Designing a minibinder against an alphaproteobacterial integrase

This site mixes charged and nonpolar chemistry at close quarters: arginines, aspartates, aromatic rings and exposed backbone share one mostly helical surface. A binder has to cover it while compensating the polar groups it takes out of water. The target is an integrase from Alphaproteobacteria, possibly a single domain of it.

Target sequence: MIEIISDLPVSSLRQRMIDEMNMRRFARKTQIDYIRHVERFAYYLGRPPDTATPEDLRQFQIDQRDAGVGLPTMNSIVSALRFFFTRTLDRPDLSRRLYWTCNGCIIASLQSSVRLR

The starting design, a helical minibinder of 72 residues: SEIEYQAYLQRRVARGTRRIFARGAAAEGLSEEEREAVRNAREDYEFLRRMLEAQARRDPAYLPVLEAFERA

All structures and binding effects here are computed, not measured. Each step alters the best design so far, called the template. Target residues are labelled as such, and all others belong to the binder.

Step 1 makes Y8E, L48G, R50M and R58S. Y8 has no stable partner, L48 rests on target Y43 and Y44, R50 hydrogen-bonds to the backbone of target A67 and G68, and R58 engages target Q59 and D63. The modelled interface deteriorates sharply. No reliable pose emerges, perhaps because packing and charge pairing are removed together.

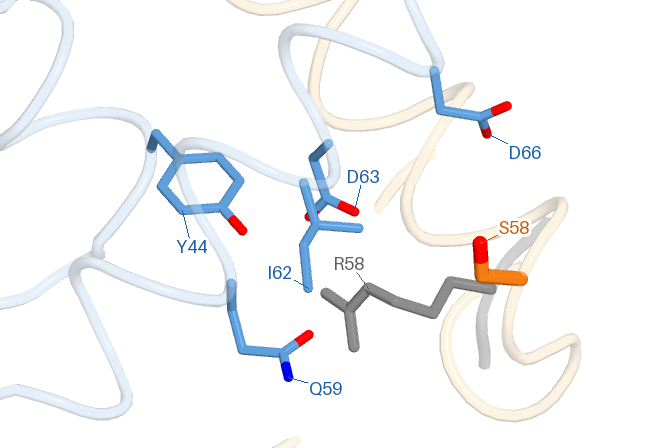
R58S on the template's pose near target Q59 and D63, with the old side chain gray, the new one orange and target residues blue. These views use one predicted model apiece and draw its polar contacts as dashes; the description keeps to bonds found in a majority of the models.

Step 2 tries Q6R, T17M, I20T and Q55M. Q6 bonds to the backbone of target L45, T17 is free, I20 touches target I4, and Q55 grazes target Y44 and D63. The set is predicted to improve binding and becomes the template. M17 and M55 settle on target Y43 and Y44 respectively, and T20 meets target M1. R6 bonds to the backbone of target Y44 and L45, despite the nearby positive charge of target R47. Covering the tyrosines with flexible nonpolar side chains plausibly helps, though no substitution is isolated.

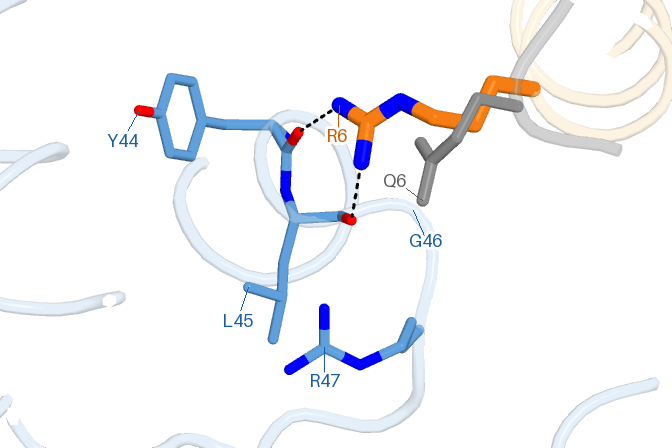
Q6R beside target Y44, L45, G46 and R47.

Step 3 brings V13A, E33P, E43D and A54G. V13 lies on target Y43, E33 skims target R28, E43 forms a salt bridge with target R36, and A54 sits against target D63, D66 and A67. The predicted effect is deleterious. A13 keeps its contact, but D43 loses the bridge and G54 the packing, suggesting that both are too short.

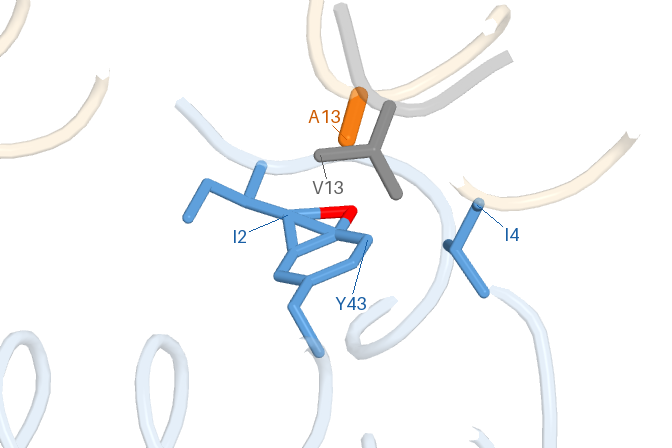
V13A near target I2, I4 and Y43.

Step 4 combines E43Q, F47L, M51F and A54P. Between E43 and A54, F47 contacts target R40, V69 and I77, while M51 nestles among target Y44, F60, D63 and Q64. Predicted binding is badly impaired, with no dependable pose. Proline may distort helix 2, and a rigid ring may not fit where methionine does.

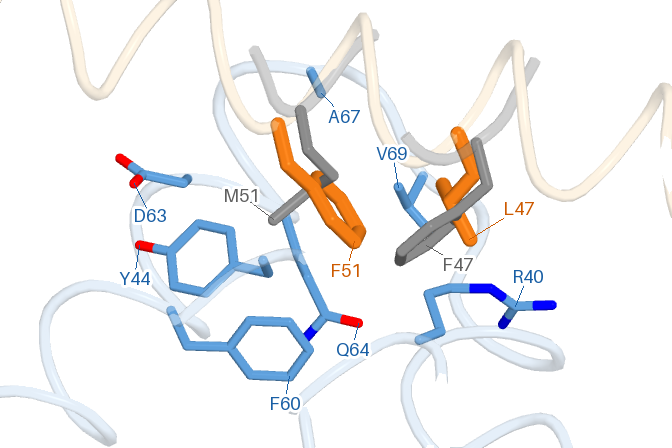
M51F and F47L among target R40, Y44, F60 and V69.

Step 5 makes L9M, R12I, E33W and R50N. L9 touches target G46 and R12 pairs with target D7. The result is predicted to be neutral. M9 keeps its contact, while the R12 salt bridge and R50's bonds to target backbone disappear, so both seem dispensable.

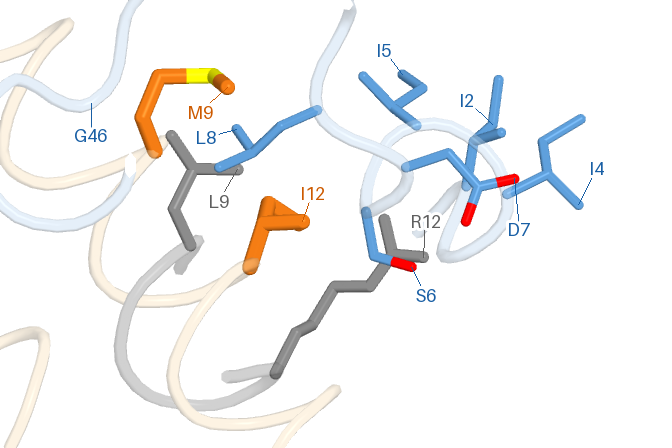
L9M and R12I near target D7 and G46.

Step 6 introduces T20K, E36L, D44Y and R50M. T20 touches target M1, E36 is free, and D44 bridges target R36 and R40. The modelled interface deteriorates greatly and the pose becomes uncertain. Losing the carboxylate between the arginines is a likely contributor.

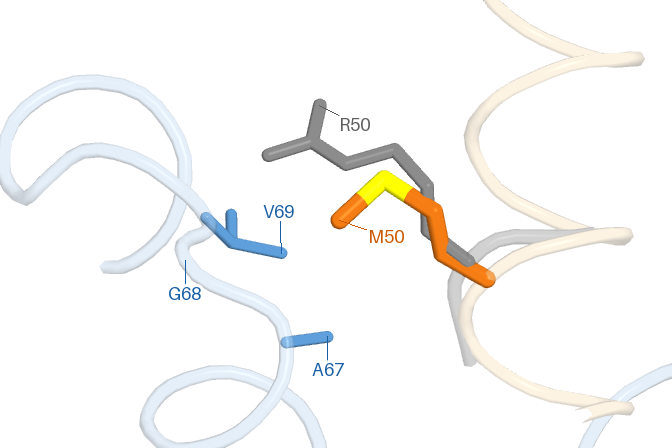
R50M beside target A67, G68 and V69.

Step 7 tests Q10Y, E43W, D44E and R58F. Q10 bonds to the backbone of target Y43, and the others form salt bridges. This is predicted to be strongly deleterious. The binder cannot be placed reliably, possibly because aromatic rings replace charged partners of target R36 and D63.

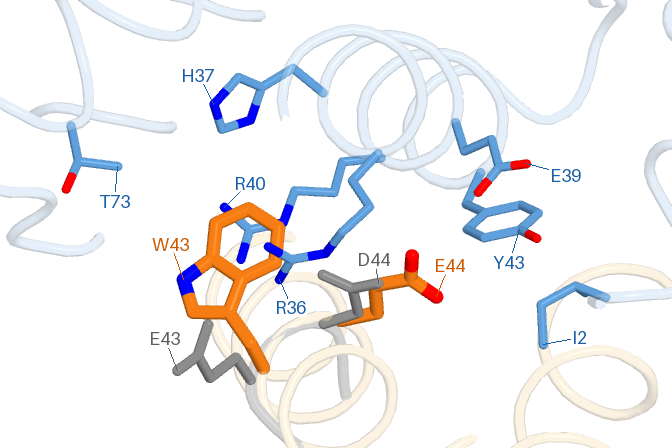
E43W and D44E on the template's pose, near target R36 and R40.

Step 8 makes E36Q, E43A, R50Y and R58Q, replacing a free residue and the partners of target R36, A67 and D63. A large impairment of binding is predicted, without a trustworthy pose. As in step 7, removing the E43 and R58 charges together may be responsible.

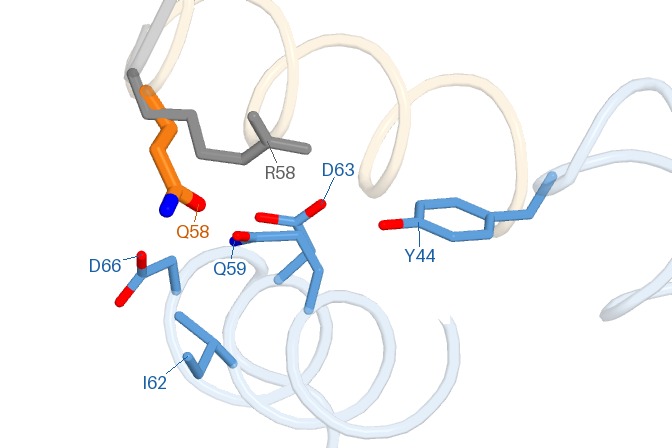
R58Q on the template's pose, near target Q59 and D63.

Step 9 applies R6M, N40E, D44S and R57Q. R6 holds target backbone, N40 and D44 both engage target R36, and R57 bonds to the backbone of target D66. The modelled interface deteriorates markedly. E36 and E40 now pair with target R36, E43 switches to target R40, and S44 offers only a hydrogen bond. M6 and Q57 lose the backbone bonds. The rearranged salt bridges apparently cannot offset these losses.

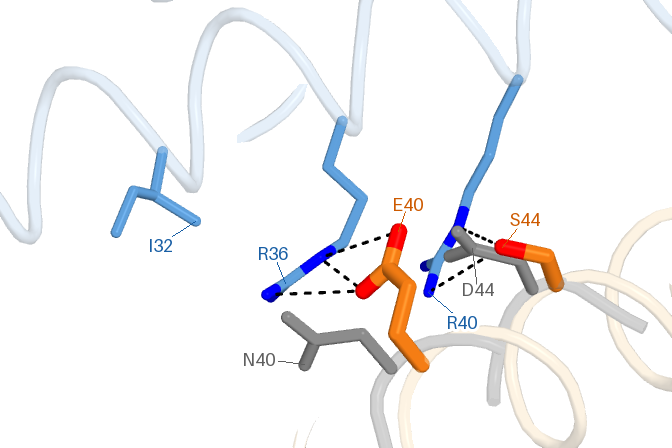
N40E and D44S near target I32, R36 and R40.

Step 10 joins V13Y, T20L, M51K and R58Y, at positions touching target Y43, M1, F60 and D63 respectively. Predicted binding suffers heavily, and no credible pose remains. Placing lysine's charge in the largely nonpolar seat of M51 is one probable cost.

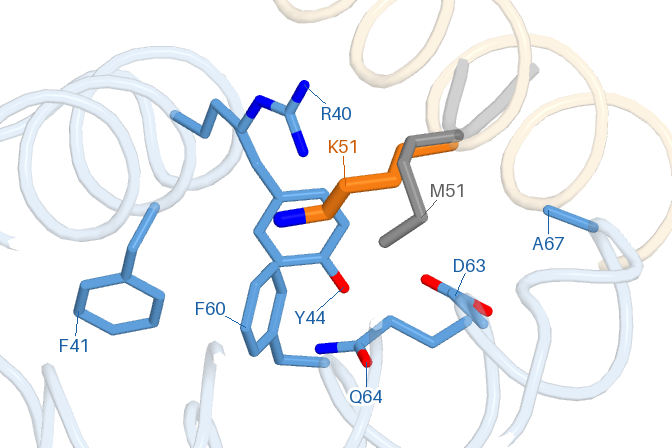
M51K on the template's pose, among target Y44, F60, D63 and Q64.

Step 11 makes R6Y, E43A, D44Y and F47K. R6 bonds to target backbone, and the rest surround target R36 and R40. The set is predicted to be highly deleterious, leaving the pose unresolved. Removing the acids and adding lysine likely turns attraction to these arginines into repulsion.

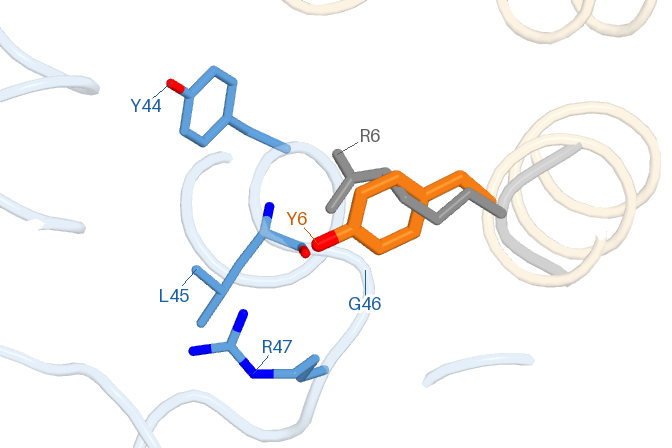
R6Y on the template's pose, beside target Y44 through R47.

Step 12 tries V13P, E33R, N40V and R50Q, where the old residues meet target Y43, R28, R36 and A67 respectively. The modelled interface deteriorates severely. P13 and V40 keep their partners, but the binder shifts and L48 leaves target Y44. A proline inside helix 1 may drive the movement.

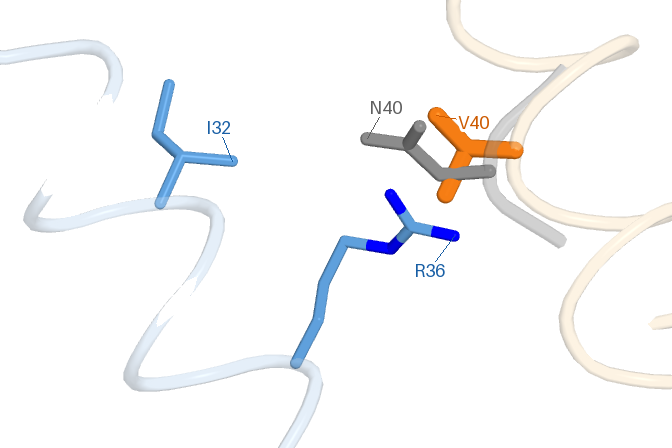
N40V beside target I32 and R36.

Step 13 introduces Y5R, A54V, Y62L and E70L. Y5 brushes target G46, A54 lies against target D63, D66 and A67, and the helix 3 residues Y62 and E70 have no lasting target contact. The set is predicted to be beneficial and is carried forward as the template. R5 bonds to the backbone of target G46, V54 keeps alanine's partners, and F47 also reaches target F60 and Q64, although R12 loses its salt bridge and R57 its hydrogen bond. Closer seating of helix 2 may explain the gain.

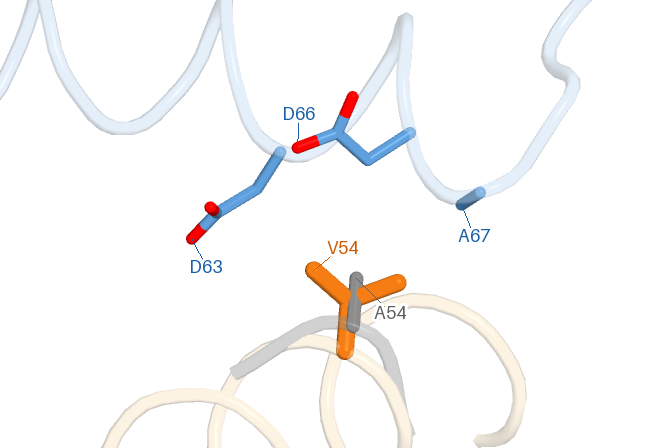
A54V against target D63, D66 and A67.

Step 14 makes R6K, L9F, E43D and R50Y. R6 and R50 bond to target backbone, L9 touches target I2 and G46, and E43 pairs with target R36. These substitutions are predicted to impair binding greatly. With no reliable pose the cause is unclear, though the shortened acid recalls step 3.

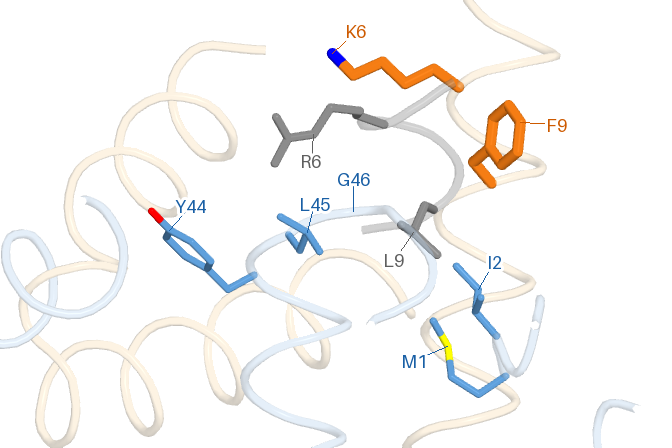
L9F and R6K on the template's pose, near target I2, Y44 and G46.

Step 15 combines L9V, V13I, D44E and L48K. L9 covers target I2 and G46, V13 and L48 flank target Y43, and D44 bridges the target arginines. The modelled interface deteriorates. V9 and I13 reach target I5 and E44 retains the bridges, but K48 loses target Y44 and M17 leaves target Y43. Poorer coverage of the tyrosines is a possible cause.

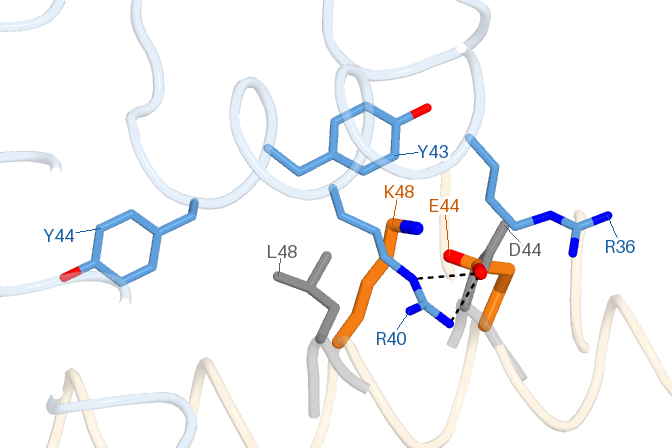
D44E and L48K near target R36, R40, Y43 and Y44.

Step 16 tests L9N, V13Y, E36Q and N40W, at positions facing target G46, Y43, K29 and R36 respectively. Predicted binding is essentially unchanged, so the template stays. In a shifted pose, N9 bonds to the backbone of target G46, Y13 adds target D7 and G46, and W40 adds target I32. These gains may balance lost contacts at R5, E33 and F47.

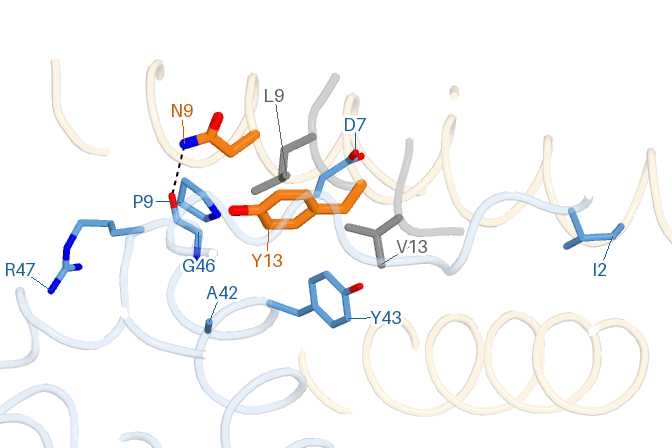
V13Y and L9N near target D7, Y43 and G46.

Step 17 applies R5Y, R6W, Q10I and F47I. R5, R6 and Q10 bond to target backbone, while F47 spans target R40, F60, Q64, V69 and I77. The predicted effect is neutral. I47 keeps only target R40, but W6 lies along target Y44 through G46 and I10 rests on target Y43, which may compensate.

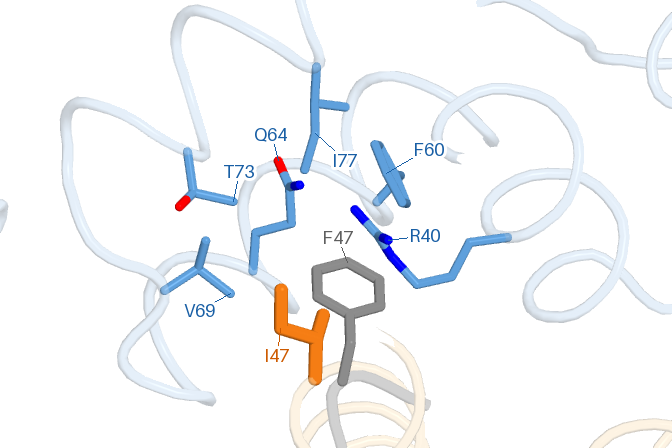
F47I among target R40, F60, Q64, V69 and I77.

Step 18 makes R5E, R6Q, L48M and V54A. The arginines hold target backbone, L48 covers target Y43 and Y44, and V54 meets target D63, D66 and A67. The modelled interface holds about level. The pose shifts, the backbone bonds go, and M48 and A54 pack less widely. Renewed hydrogen bonds from N40 and R57 perhaps make up the difference.

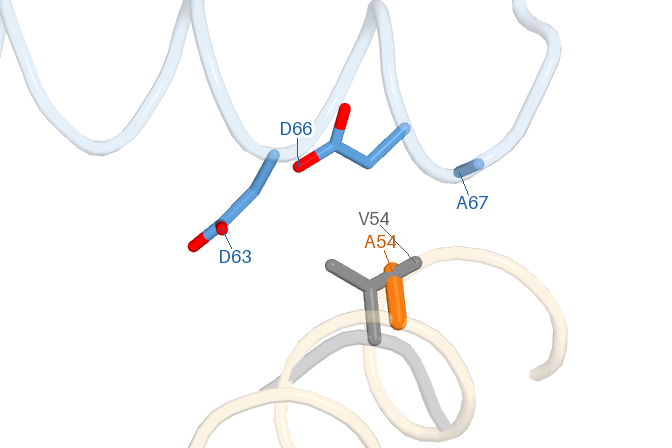
V54A beside target D63, D66 and A67.

Step 19 brings V13N, N40Y, D44Q and V54M, replacing partners of target Y43, R36, R40 and D63. Binding is predicted to be much impaired. N13, Y40 and M54 keep those partners, but the binder moves, Q44 forms no salt bridge, and F47 leaves target F60 and Q64. The missing charge at position 44 is again a likely factor.

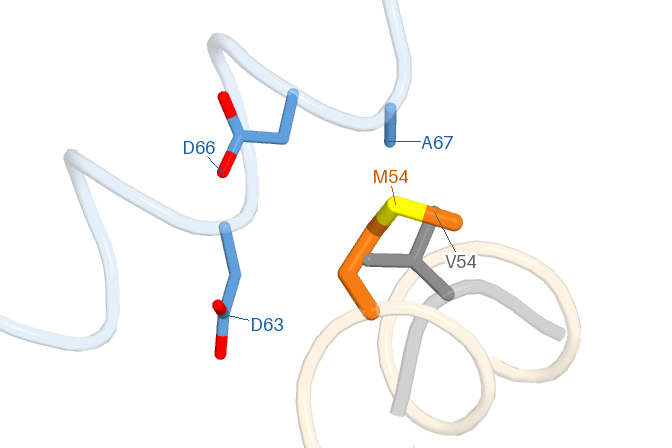
V54M beside target D63, D66 and A67.

The best design is the template from step 13. It carries Y5R, Q6R, T17M, I20T, A54V, Q55M, Y62L and E70L, has a confidently modelled interface, and is predicted to bind far better than the start.

Final sequence: SEIERRAYLQRRVARGMRRTFARGAAAEGLSEEEREAVRNAREDYEFLRRMLEVMARRDPALLPVLEAFLRA

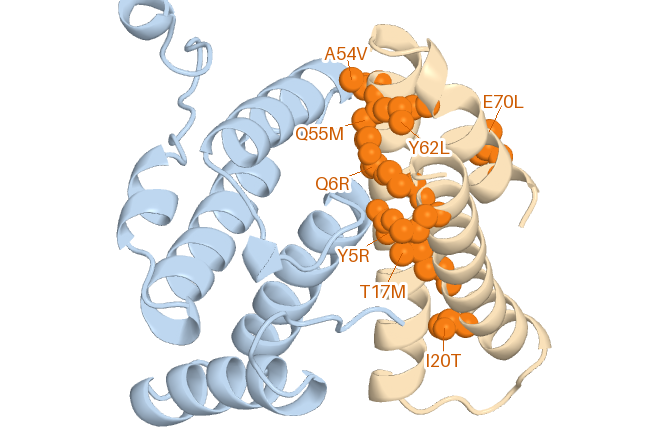
The final complex, with the target pale blue, the binder pale orange and side chains that differ from the start as orange spheres.

Because substitutions always come in groups, preferences at single positions are inferences. The predictions favor a helix 2 with matched charges: E43 and D44 facing target R36 and R40, and R58 facing target D63. Every set that alters one of these fares worse, even when the charge is kept. Between them, the models favor nonpolar side chains: methionine at 51, leucine or methionine at 48, alanine or valine at 54, and phenylalanine at 47, where isoleucine is tolerated in one setting. Methionines at 17 and 55 add cover over target Y43 and Y44.

Positions 5, 6, 9, 10, 12, 13, 33, 40 and 50 appear more forgiving, each accepting some replacement in a neutral set. The predictions argue against removing the charges at 43, 44 and 58, putting lysine at 47, 48 or 51, and introducing proline or glycine into the contacting helices.